Engineer: The target is a helix-turn-helix domain-containing protein from Actinomycetes: MNPDAERFTTLTLDEVAALPAVVDLMTAARALGIGRTTAYGLARNDDFPCPLLRVGGEYRVPTTGLLRALGIDPSIR

The starting binder is a nanobody: EVQLLESGGGEVQPGGSLRLSCAASGFTGDYPGQHWYRQAPGKQREWVSTINYEGRRVYASSVKGRFTISRDNAKNTLYLQMSSLRAEDTAVYYCAKDRPEDPDDDATRYWGQGTLVTVKP

Structure prediction before any mutation:
């Protein structure tokens, strides 16, 4: 695996569909195509583009909300 | 050298529409993400919308349902169709494109110089 190659790639549709029910903030941000500074700023201000949970000092993103933000019907999974 | 030029800004009444364009020159390949940001007077620049390499589109909650991001790869141009404009949409709008070598890093993007949108009361 080439770490530098991963920095150019957002998650594919198939990878998003295979995600667990809840993911961390940067996994969601990569799927949305937004950068690290923007993602944490939005989360901090409660402006993240899909539902966001705070669990034990960490941000968690429900995958159903993430898929809806991407224009994917989560019921098809 | 990659250069971005925004156009399409202007004055509109509330409820009006504008279409912003961002023409890229000096194209060096595909961009992982392409974005619109805006900065209102006295405020920090805020993210508005993103279209990723695969064409997935995402919007800030304040503009969702009113703004549409799109692109035309043949013309190397990014668009923002704005409708139902409100006074709080008044800002300088910037386009940005990710560098292929560092798509997660917001600070290293290519940035335009901005186009002003004014929504008069």
């Amino acid at each position: 695996m080439n770490p530098d190659a991963e920095r150019f790639t957002t998650l594919t549709l198939d990878e998003v569909a295979a995600l667990p029910a809840v993911v961390d903030l940067m996994t969601a941000a990569r799927a949305l195509g937004i950068g690290r500074t923007t993602a944490y700023g939005l989360a901090r201000n409660d402006d993240f583009p899909c539902p966001l949970l705070r669990v034990g000092g960490e941000y968690r993103v429900p995958t159903t909300g993430l898929l809806r933000a991407l224009g994917i019907d989560p019921s098809i999974r | 050298e990659v250069q971005l030029l925004e156009s399409g800004g202007g004055e509109v009444q509330p409820g009006g529409s504008l279409r912003l364009s961002c023409a890229a020159s000096g194209f060096t390949g595909d961009y992982p993400g392409q974005h619109w940001y805006r900065q209102a007077p006295g405020k920090q620049r805020e993210w508005v919308s993103t279209i990723n390499y695969e064409g997935r589109r995402v919007y800030a909650s304040s503009v969702k349902g009113r703004f549409t991001i799109s692109r035309d790869n043949a013309k190397n141009t990014l668009y923002l169709q704005m409708s139902s404009l409100r006074a709080e949409d008044t800002a300088v709008y910037y386009c940005a494109k990710d560098r292929p070598e560092d798509p997660d890093d917001d600070a290293t993007r290519y940035w335009g110089q901005g186009t002003l949108v004014t929504v008069k009361p």

How does it sit?

Analyst: Its framework Trp47 lies against target Ile34, Thr38, Leu42 and Pro49, and its Tyr37 hydrogen-bonds to target Thr38. CDR2 covers target Leu32, Gly33, Leu70 and Ile72, while CDR3 reaches target Phe8, Arg30 and Gly35 through Thr38. Numbering is sequential along each chain, not by an antibody scheme. All structures and binding effects here are computed predictions, not laboratory measurements.

Engineer: The first step is p.Pro100Leu/p.Glu101Ile, in CDR3. Binder Pro100 rests on target Phe8, and binder Glu101 has no steady partner. What is the expected outcome?

Analyst: Binding is likely much impaired, and no reliable pose emerges. Losing proline's stiffness or glutamate's charge may unsettle the loop, but the swaps cannot be separated here.

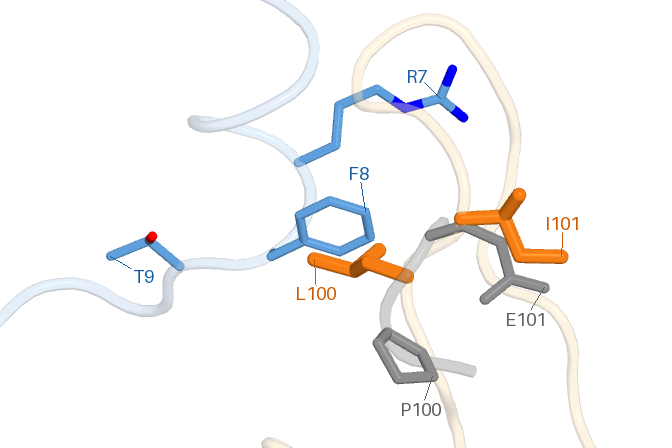
The p.Pro100Leu/p.Glu101Ile variant overlaid on the earlier pose near target Arg7, Phe8 and Thr9, with old side chains gray, new ones orange and target residues blue. The close-ups each come from a single predicted structure, whose polar contacts are dashed; some don't hold up in repeat predictions, and the text doesn't count them.

Engineer: CDR3's Asp106 touches target Gly35 and Thr37 and hydrogen-bonds to the Arg36 and Thr38 backbone and the Thr38 side chain. Is p.Asp106Asn a weaker or stronger partner?

Analyst: Far weaker, the prediction suggests, with no settled placement. Asparagine keeps the size but loses the charge, which probably suits the backbone amides at the start of this target helix.

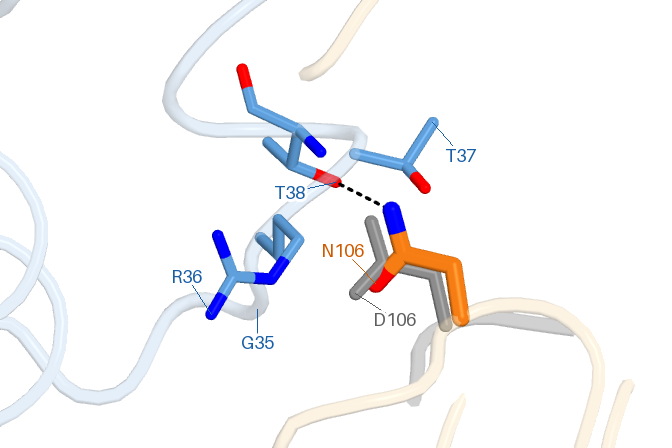
The p.Asp106Asn swap beside target Gly35, Arg36, Thr37 and Thr38.

Engineer: Does p.Glu101Phe, replacing only that unpartnered CDR3 glutamate, strengthen binding?

Analyst: No, predicted binding gets much weaker, and the pose becomes uncertain. No lost contact explains this; the loop may prefer a charged residue facing water.

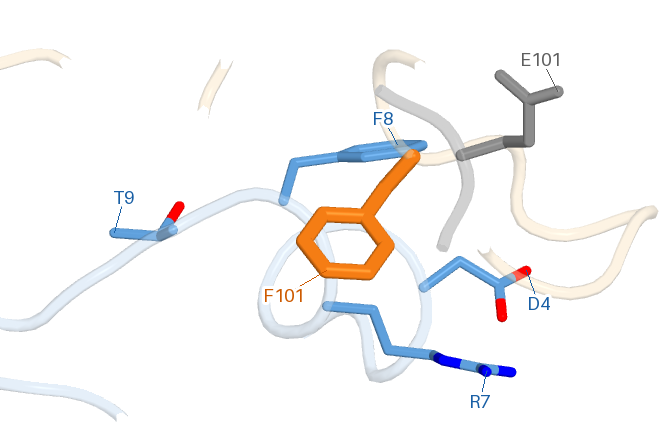
The p.Glu101Phe variant overlaid on the earlier pose near target Asp4, Arg7, Phe8 and Thr9.

Engineer: Should p.Glu101Tyr, at the same position, be considered a downgrade?

Analyst: Yes, a large predicted downgrade, again without a dependable pose. Adding a hydroxyl to the ring brings no rescue, consistent with a need for charge or an intolerance of bulk.

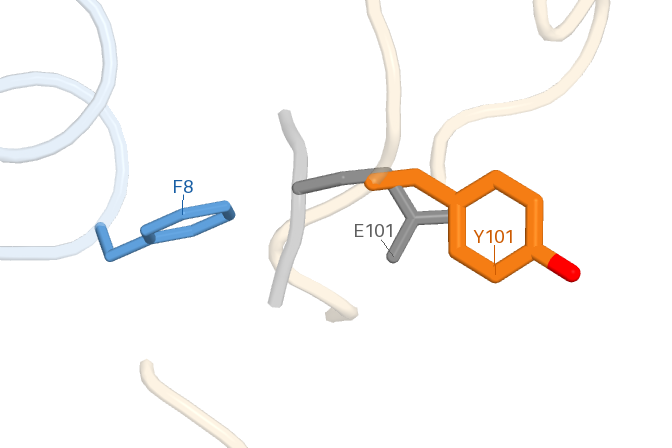
The p.Glu101Tyr variant overlaid on the earlier pose near target Phe8.

Engineer: In CDR2, Arg56 leans on target Leu70 and Ile72. Is p.Arg56Leu worse at binding than the working design?

Analyst: Yes, it is predicted to be worse, and it cannot be placed reliably. Leucine looks suited to those hydrophobic neighbours, but its branched shape may fit less well than arginine's flexible chain.

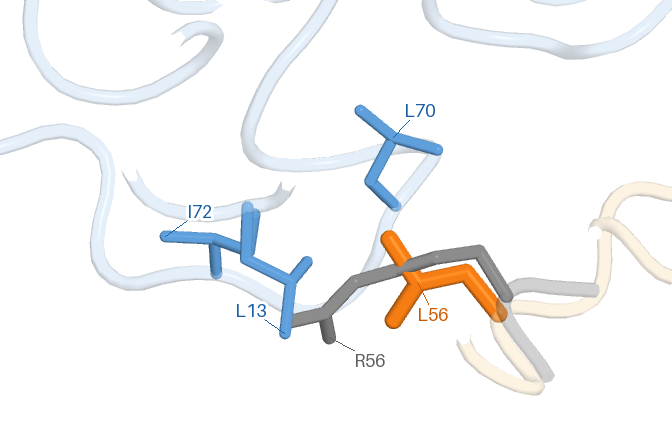
The p.Arg56Leu swap beside target Leu13, Leu70 and Ile72.

Engineer: CDR2's Thr50 sits against target Gly33. Does p.Thr50His leave affinity intact?

Analyst: No, predicted affinity drops sharply, with no clear docking. The binder comes close to the target's backbone here, probably leaving too little room for a ring.

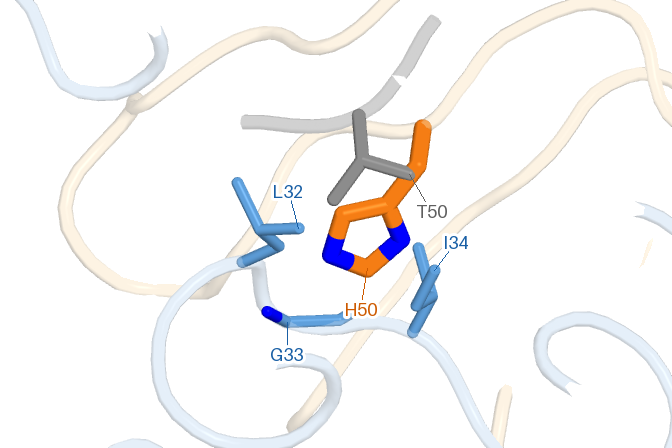
The p.Thr50His swap beside target Leu32, Gly33 and Ile34.

Engineer: What is expected of p.Arg56Ala, which trims the side chain lying on target Leu70 and Ile72?

Analyst: Binding is likely comparable, so the working design stays. Binder Ala56 still touches target Leu70, and binder Pro103 gains contact with target Thr9. Arginine seems dispensable here, suggesting that leucine's problem is its shape.

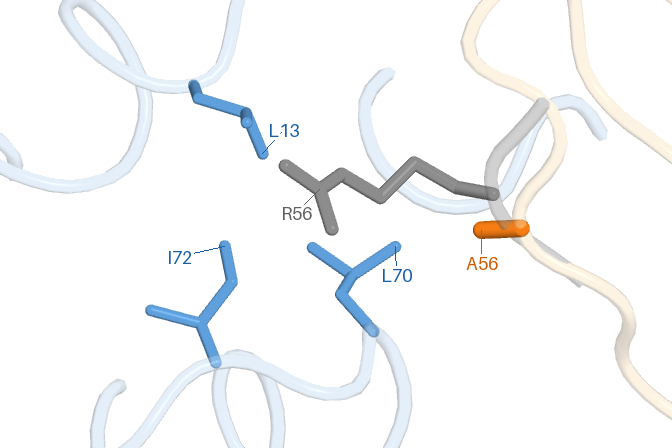
The p.Arg56Ala swap beside target Leu13, Leu70 and Ile72.

Engineer: In CDR3, Asp102 has no steady contact and Pro103 grazes target Arg7. Is p.Asp102Val/p.Pro103Phe a weaker or stronger partner?

Analyst: Much weaker in the prediction, with no trustworthy pose. Trading charge and rigidity for hydrophobic groups could reshape the loop, though either swap might be responsible.

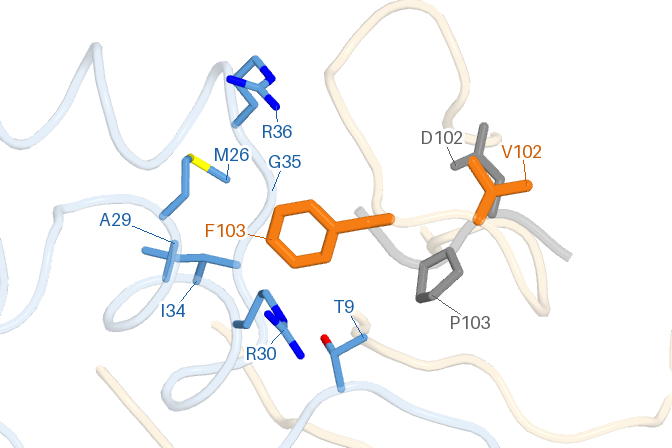
The p.Asp102Val/p.Pro103Phe swaps with target Thr9, Met26, Arg30 and Arg36.

Engineer: Does p.Arg56Val/p.Pro100Tyr strengthen binding? The arginine meets target Leu70 and Ile72, and the proline meets target Phe8.

Analyst: No, modelled binding gets far weaker, and the placement is unresolved. Both variants replacing binder Pro100 fare badly, but each carries another swap, so its role remains uncertain.

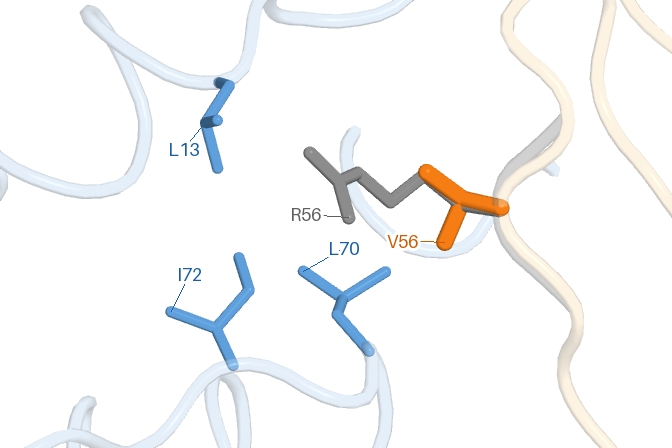
The p.Arg56Val swap overlaid on the earlier pose near target Leu13, Leu70 and Ile72.

Engineer: CDR2's Arg57 only brushes target Ala69. Is p.Arg57Tyr a downgrade?

Analyst: No, essentially a lateral move in predicted binding, and it is not kept. Tyrosine brushes the same alanine, so this position probably contributes little.

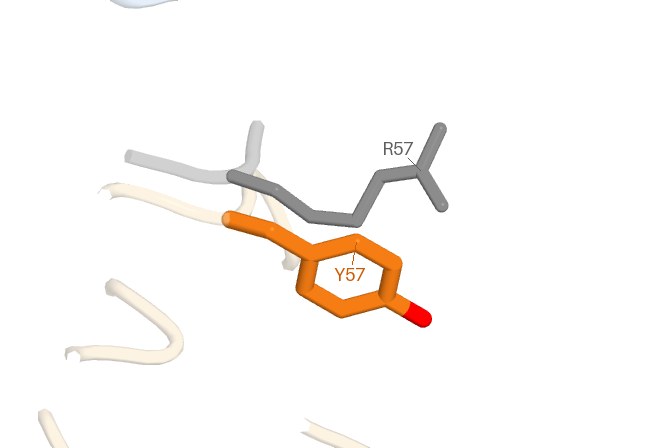
The p.Arg57Tyr swap, with no target residue near enough to draw.

Engineer: CDR2's Glu54 lightly touches target Leu11, as CDR3's Pro103 does target Arg7. Is p.Glu54Asn/p.Pro103Asp worse at binding?

Analyst: Yes, it is computed to be far worse, with no convincing pose. Such faint contacts do not explain the loss.

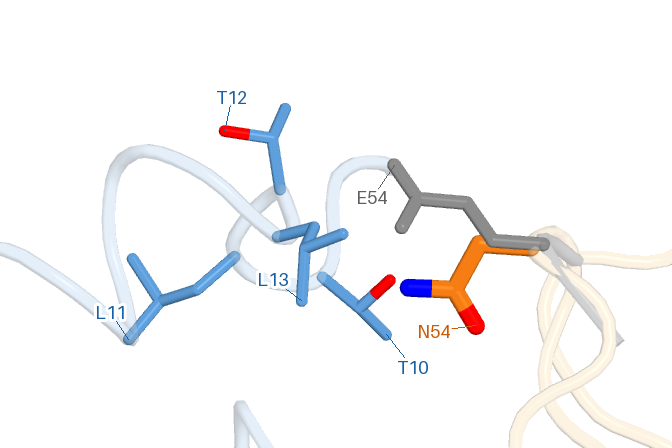
The p.Glu54Asn swap overlaid on the earlier pose near target Thr10 through Leu13.

Engineer: CDR2's Asn52 skims target Ala31 and Gly33, and binder Pro103 skims target Arg7. Does p.Asn52Arg/p.Pro103Asp leave affinity unchanged?

Analyst: No, predicted affinity actually increases, and this becomes the working design. Binder Arg52 hydrogen-bonds to the backbone of target Leu11 and Ala31 and lies against Leu32, while binder Asp103 just reaches target Thr9.

Elsewhere, binder Glu54, Arg56 and Val58 gain contacts with target Leu13, Gly71 and Leu70, respectively. Binder Val58 leaves target Pro49, and binder Asp106 loses its hold on target Arg36 and Thr37. Arginine bridging separate stretches of backbone is a plausible cause of the gain, though this step isolates neither swap.

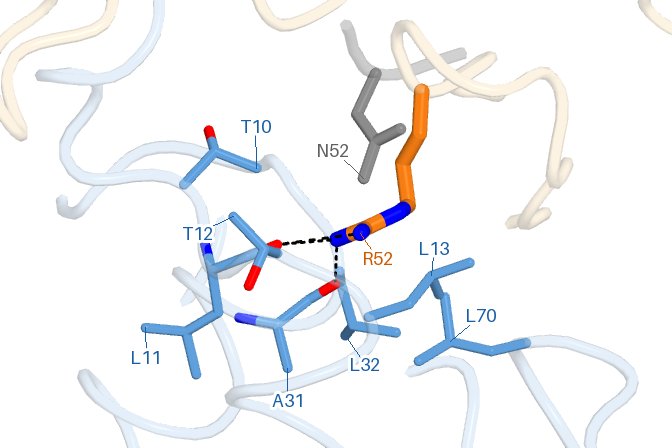
The p.Asn52Arg swap beside target Leu11, Ala31 and Leu32.

Engineer: CDR1's Asp30 has no steady partner, and binder Glu54 now rests on target Leu13. What is expected of p.Asp30Trp/p.Glu54Phe?

Analyst: Binding is likely much impaired relative to the new working design, with no reliable pose. Either ring might crowd the interface, or the lost charges might matter.

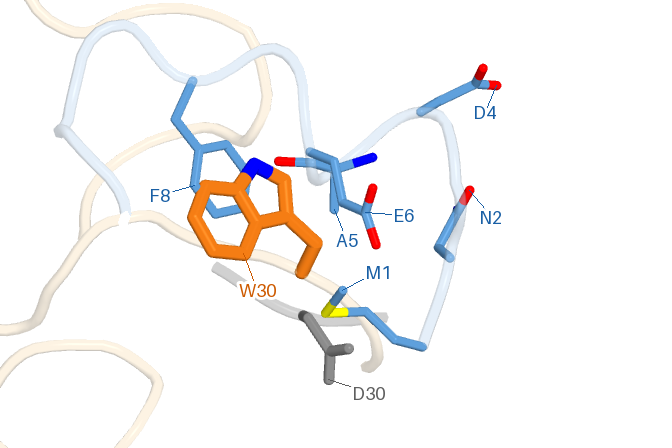
The p.Asp30Trp swap overlaid on the earlier pose near target Met1, Asp4, Glu6 and Phe8.

Engineer: CDR1's Pro32 lies against target Phe8. Is p.Pro32Leu a weaker or stronger partner?

Analyst: Far weaker, it appears from the prediction, and its placement is unclear. Proline may both shape the loop and offer a compact surface to the aromatic ring.

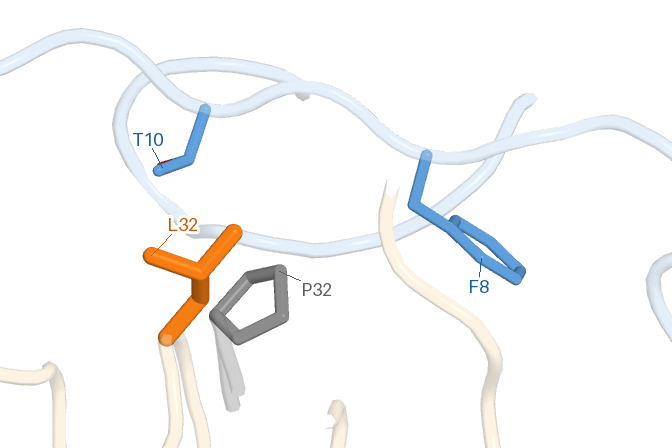
The p.Pro32Leu swap beside target Phe8 and Thr10.

Engineer: Binder Arg52 bridges target Leu11 and Ala31, and binder Glu54 touches target Leu13. Does p.Arg52Asn/p.Glu54Phe strengthen binding?

Analyst: No, predicted binding gets much weaker, without a settled pose. Asparagine is probably too short for the bridge, but the phenylalanine could also be responsible.

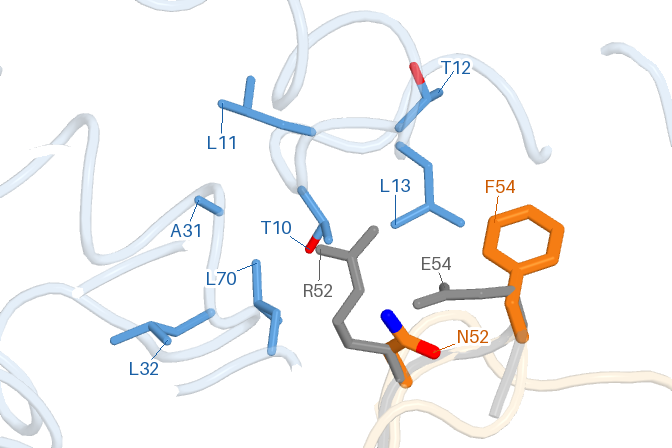
The p.Arg52Asn/p.Glu54Phe variant overlaid on the earlier pose near target Leu11, Leu13, Ala31 and Leu32.

Engineer: Is p.Arg52Thr, replacing only that bridging arginine, a downgrade?

Analyst: Yes, a steep predicted downgrade, with no dependable docking. This isolates binder Arg52 as important to the working design, presumably because a short side chain cannot span the same backbone groups.

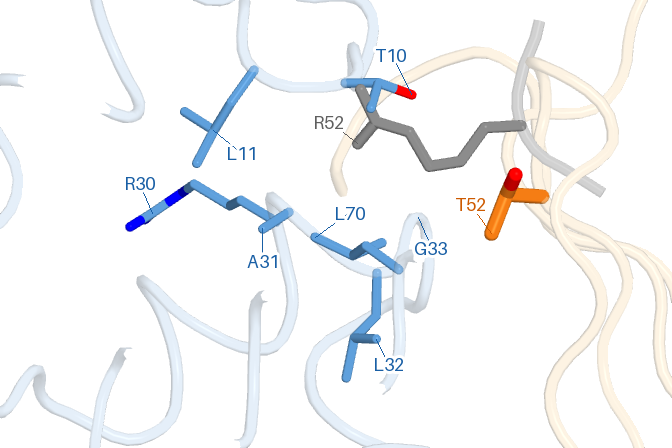
The p.Arg52Thr swap beside target Leu11, Ala31 and Leu32.

Engineer: The swap p.Arg52Lys puts another long, positive side chain at that bridge. Is it worse at binding?

Analyst: Yes, far worse as modelled, and the pose is again uncertain. Charge alone seems insufficient. Arginine's flat guanidinium group can donate hydrogen bonds across a wider span than lysine's amine.

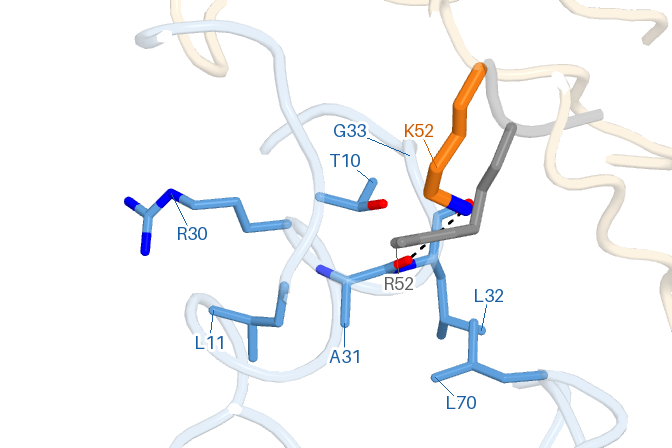
The p.Arg52Lys swap beside target Leu11, Ala31 and Leu32.

Engineer: CDR3's Asp104 forms salt bridges with target Arg30 and Arg36, hydrogen-bonds to Thr9 and the Arg36 backbone, and touches Met26. Does p.Asp104Ile leave affinity unchanged?

Analyst: No, predicted affinity actually increases, and the swap joins the working design. Binder Ile104 makes a backbone-to-backbone hydrogen bond with target Phe8 and nestles against Phe8, Gly33 and Ile34. Binder Asp102 loses target Phe8, and binder Asp106 loses target Gly35. Burying hydrophobic surface may outweigh salt bridges that compete with water.

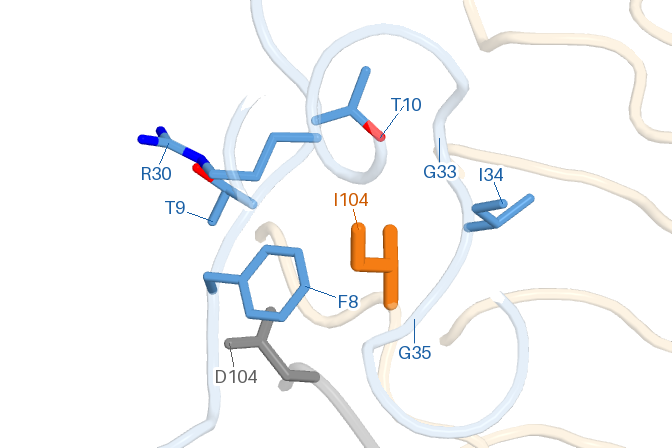
The p.Asp104Ile swap, with the old binder overlaid on the new pose, near target Phe8, Arg30, Gly33 and Ile34.

Engineer: Binder Arg56 now hydrogen-bonds to the backbone of target Leu70 and Gly71 while lying on Leu70 and Ile72. What is expected of p.Arg56Phe?

Analyst: Binding is likely impaired, so the swap is dropped. The ring touches target Leu13, Leu70 and Ile72, and binder Asp105 gains a salt bridge with target Arg36, but the backbone bonds disappear. As with leucine, hydrophobic bulk seems a poor fit here.

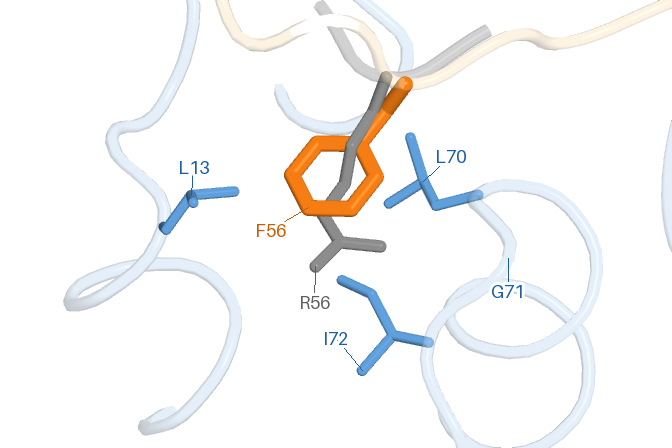
The p.Arg56Phe swap beside target Leu13, Leu70, Gly71 and Ile72.

Engineer: Which design is best overall?

Analyst: The one carrying p.Asn52Arg/p.Pro103Asp/p.Asp104Ile: EVQLLESGGGEVQPGGSLRLSCAASGFTGDYPGQHWYRQAPGKQREWVSTIRYEGRRVYASSVKGRFTISRDNAKNTLYLQMSSLRAEDTAVYYCAKDRPEDDIDDATRYWGQGTLVTVKP

It is predicted to bind far better than the start, with moderate confidence in its interface.

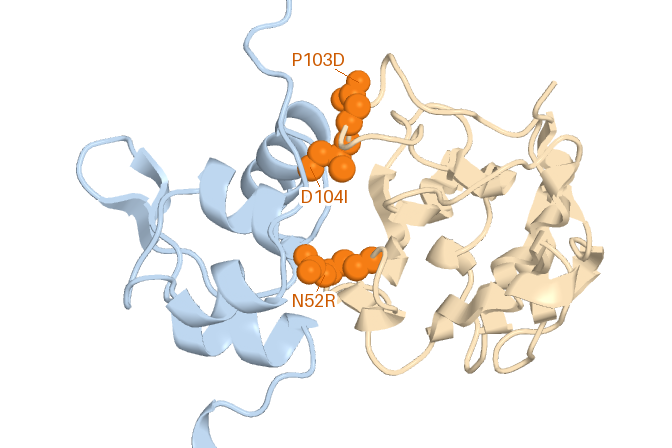
The whole final complex, with the target pale blue, the binder pale orange and side chains that differ from the start as orange spheres.

Engineer: What does this target want from a binder?

Analyst: The predictions favor hydrogen bonds to its backbone alongside closely fitted hydrophobic contacts. On the binder, that means arginine at 52 to bridge target Leu11 and Ala31, isoleucine at 104 against target Phe8 and Ile34, and aspartate at 106, which starts out beside target Thr38. They also favor keeping the binder's compact Pro32 and Thr50, and its Glu101 despite the lack of steady contact. Framework Tyr37 and Trp47 hold the region around target Thr38, and framework Ser61 and Ser62 hydrogen-bond to target Asp47, though no swap tests these.

The predictions disfavor lysine or threonine at binder position 52, leucine or phenylalanine at 56, and rings at 50 or 101. Added hydrophobic character is favored only at 104, where the side chain appears to find a matching surface.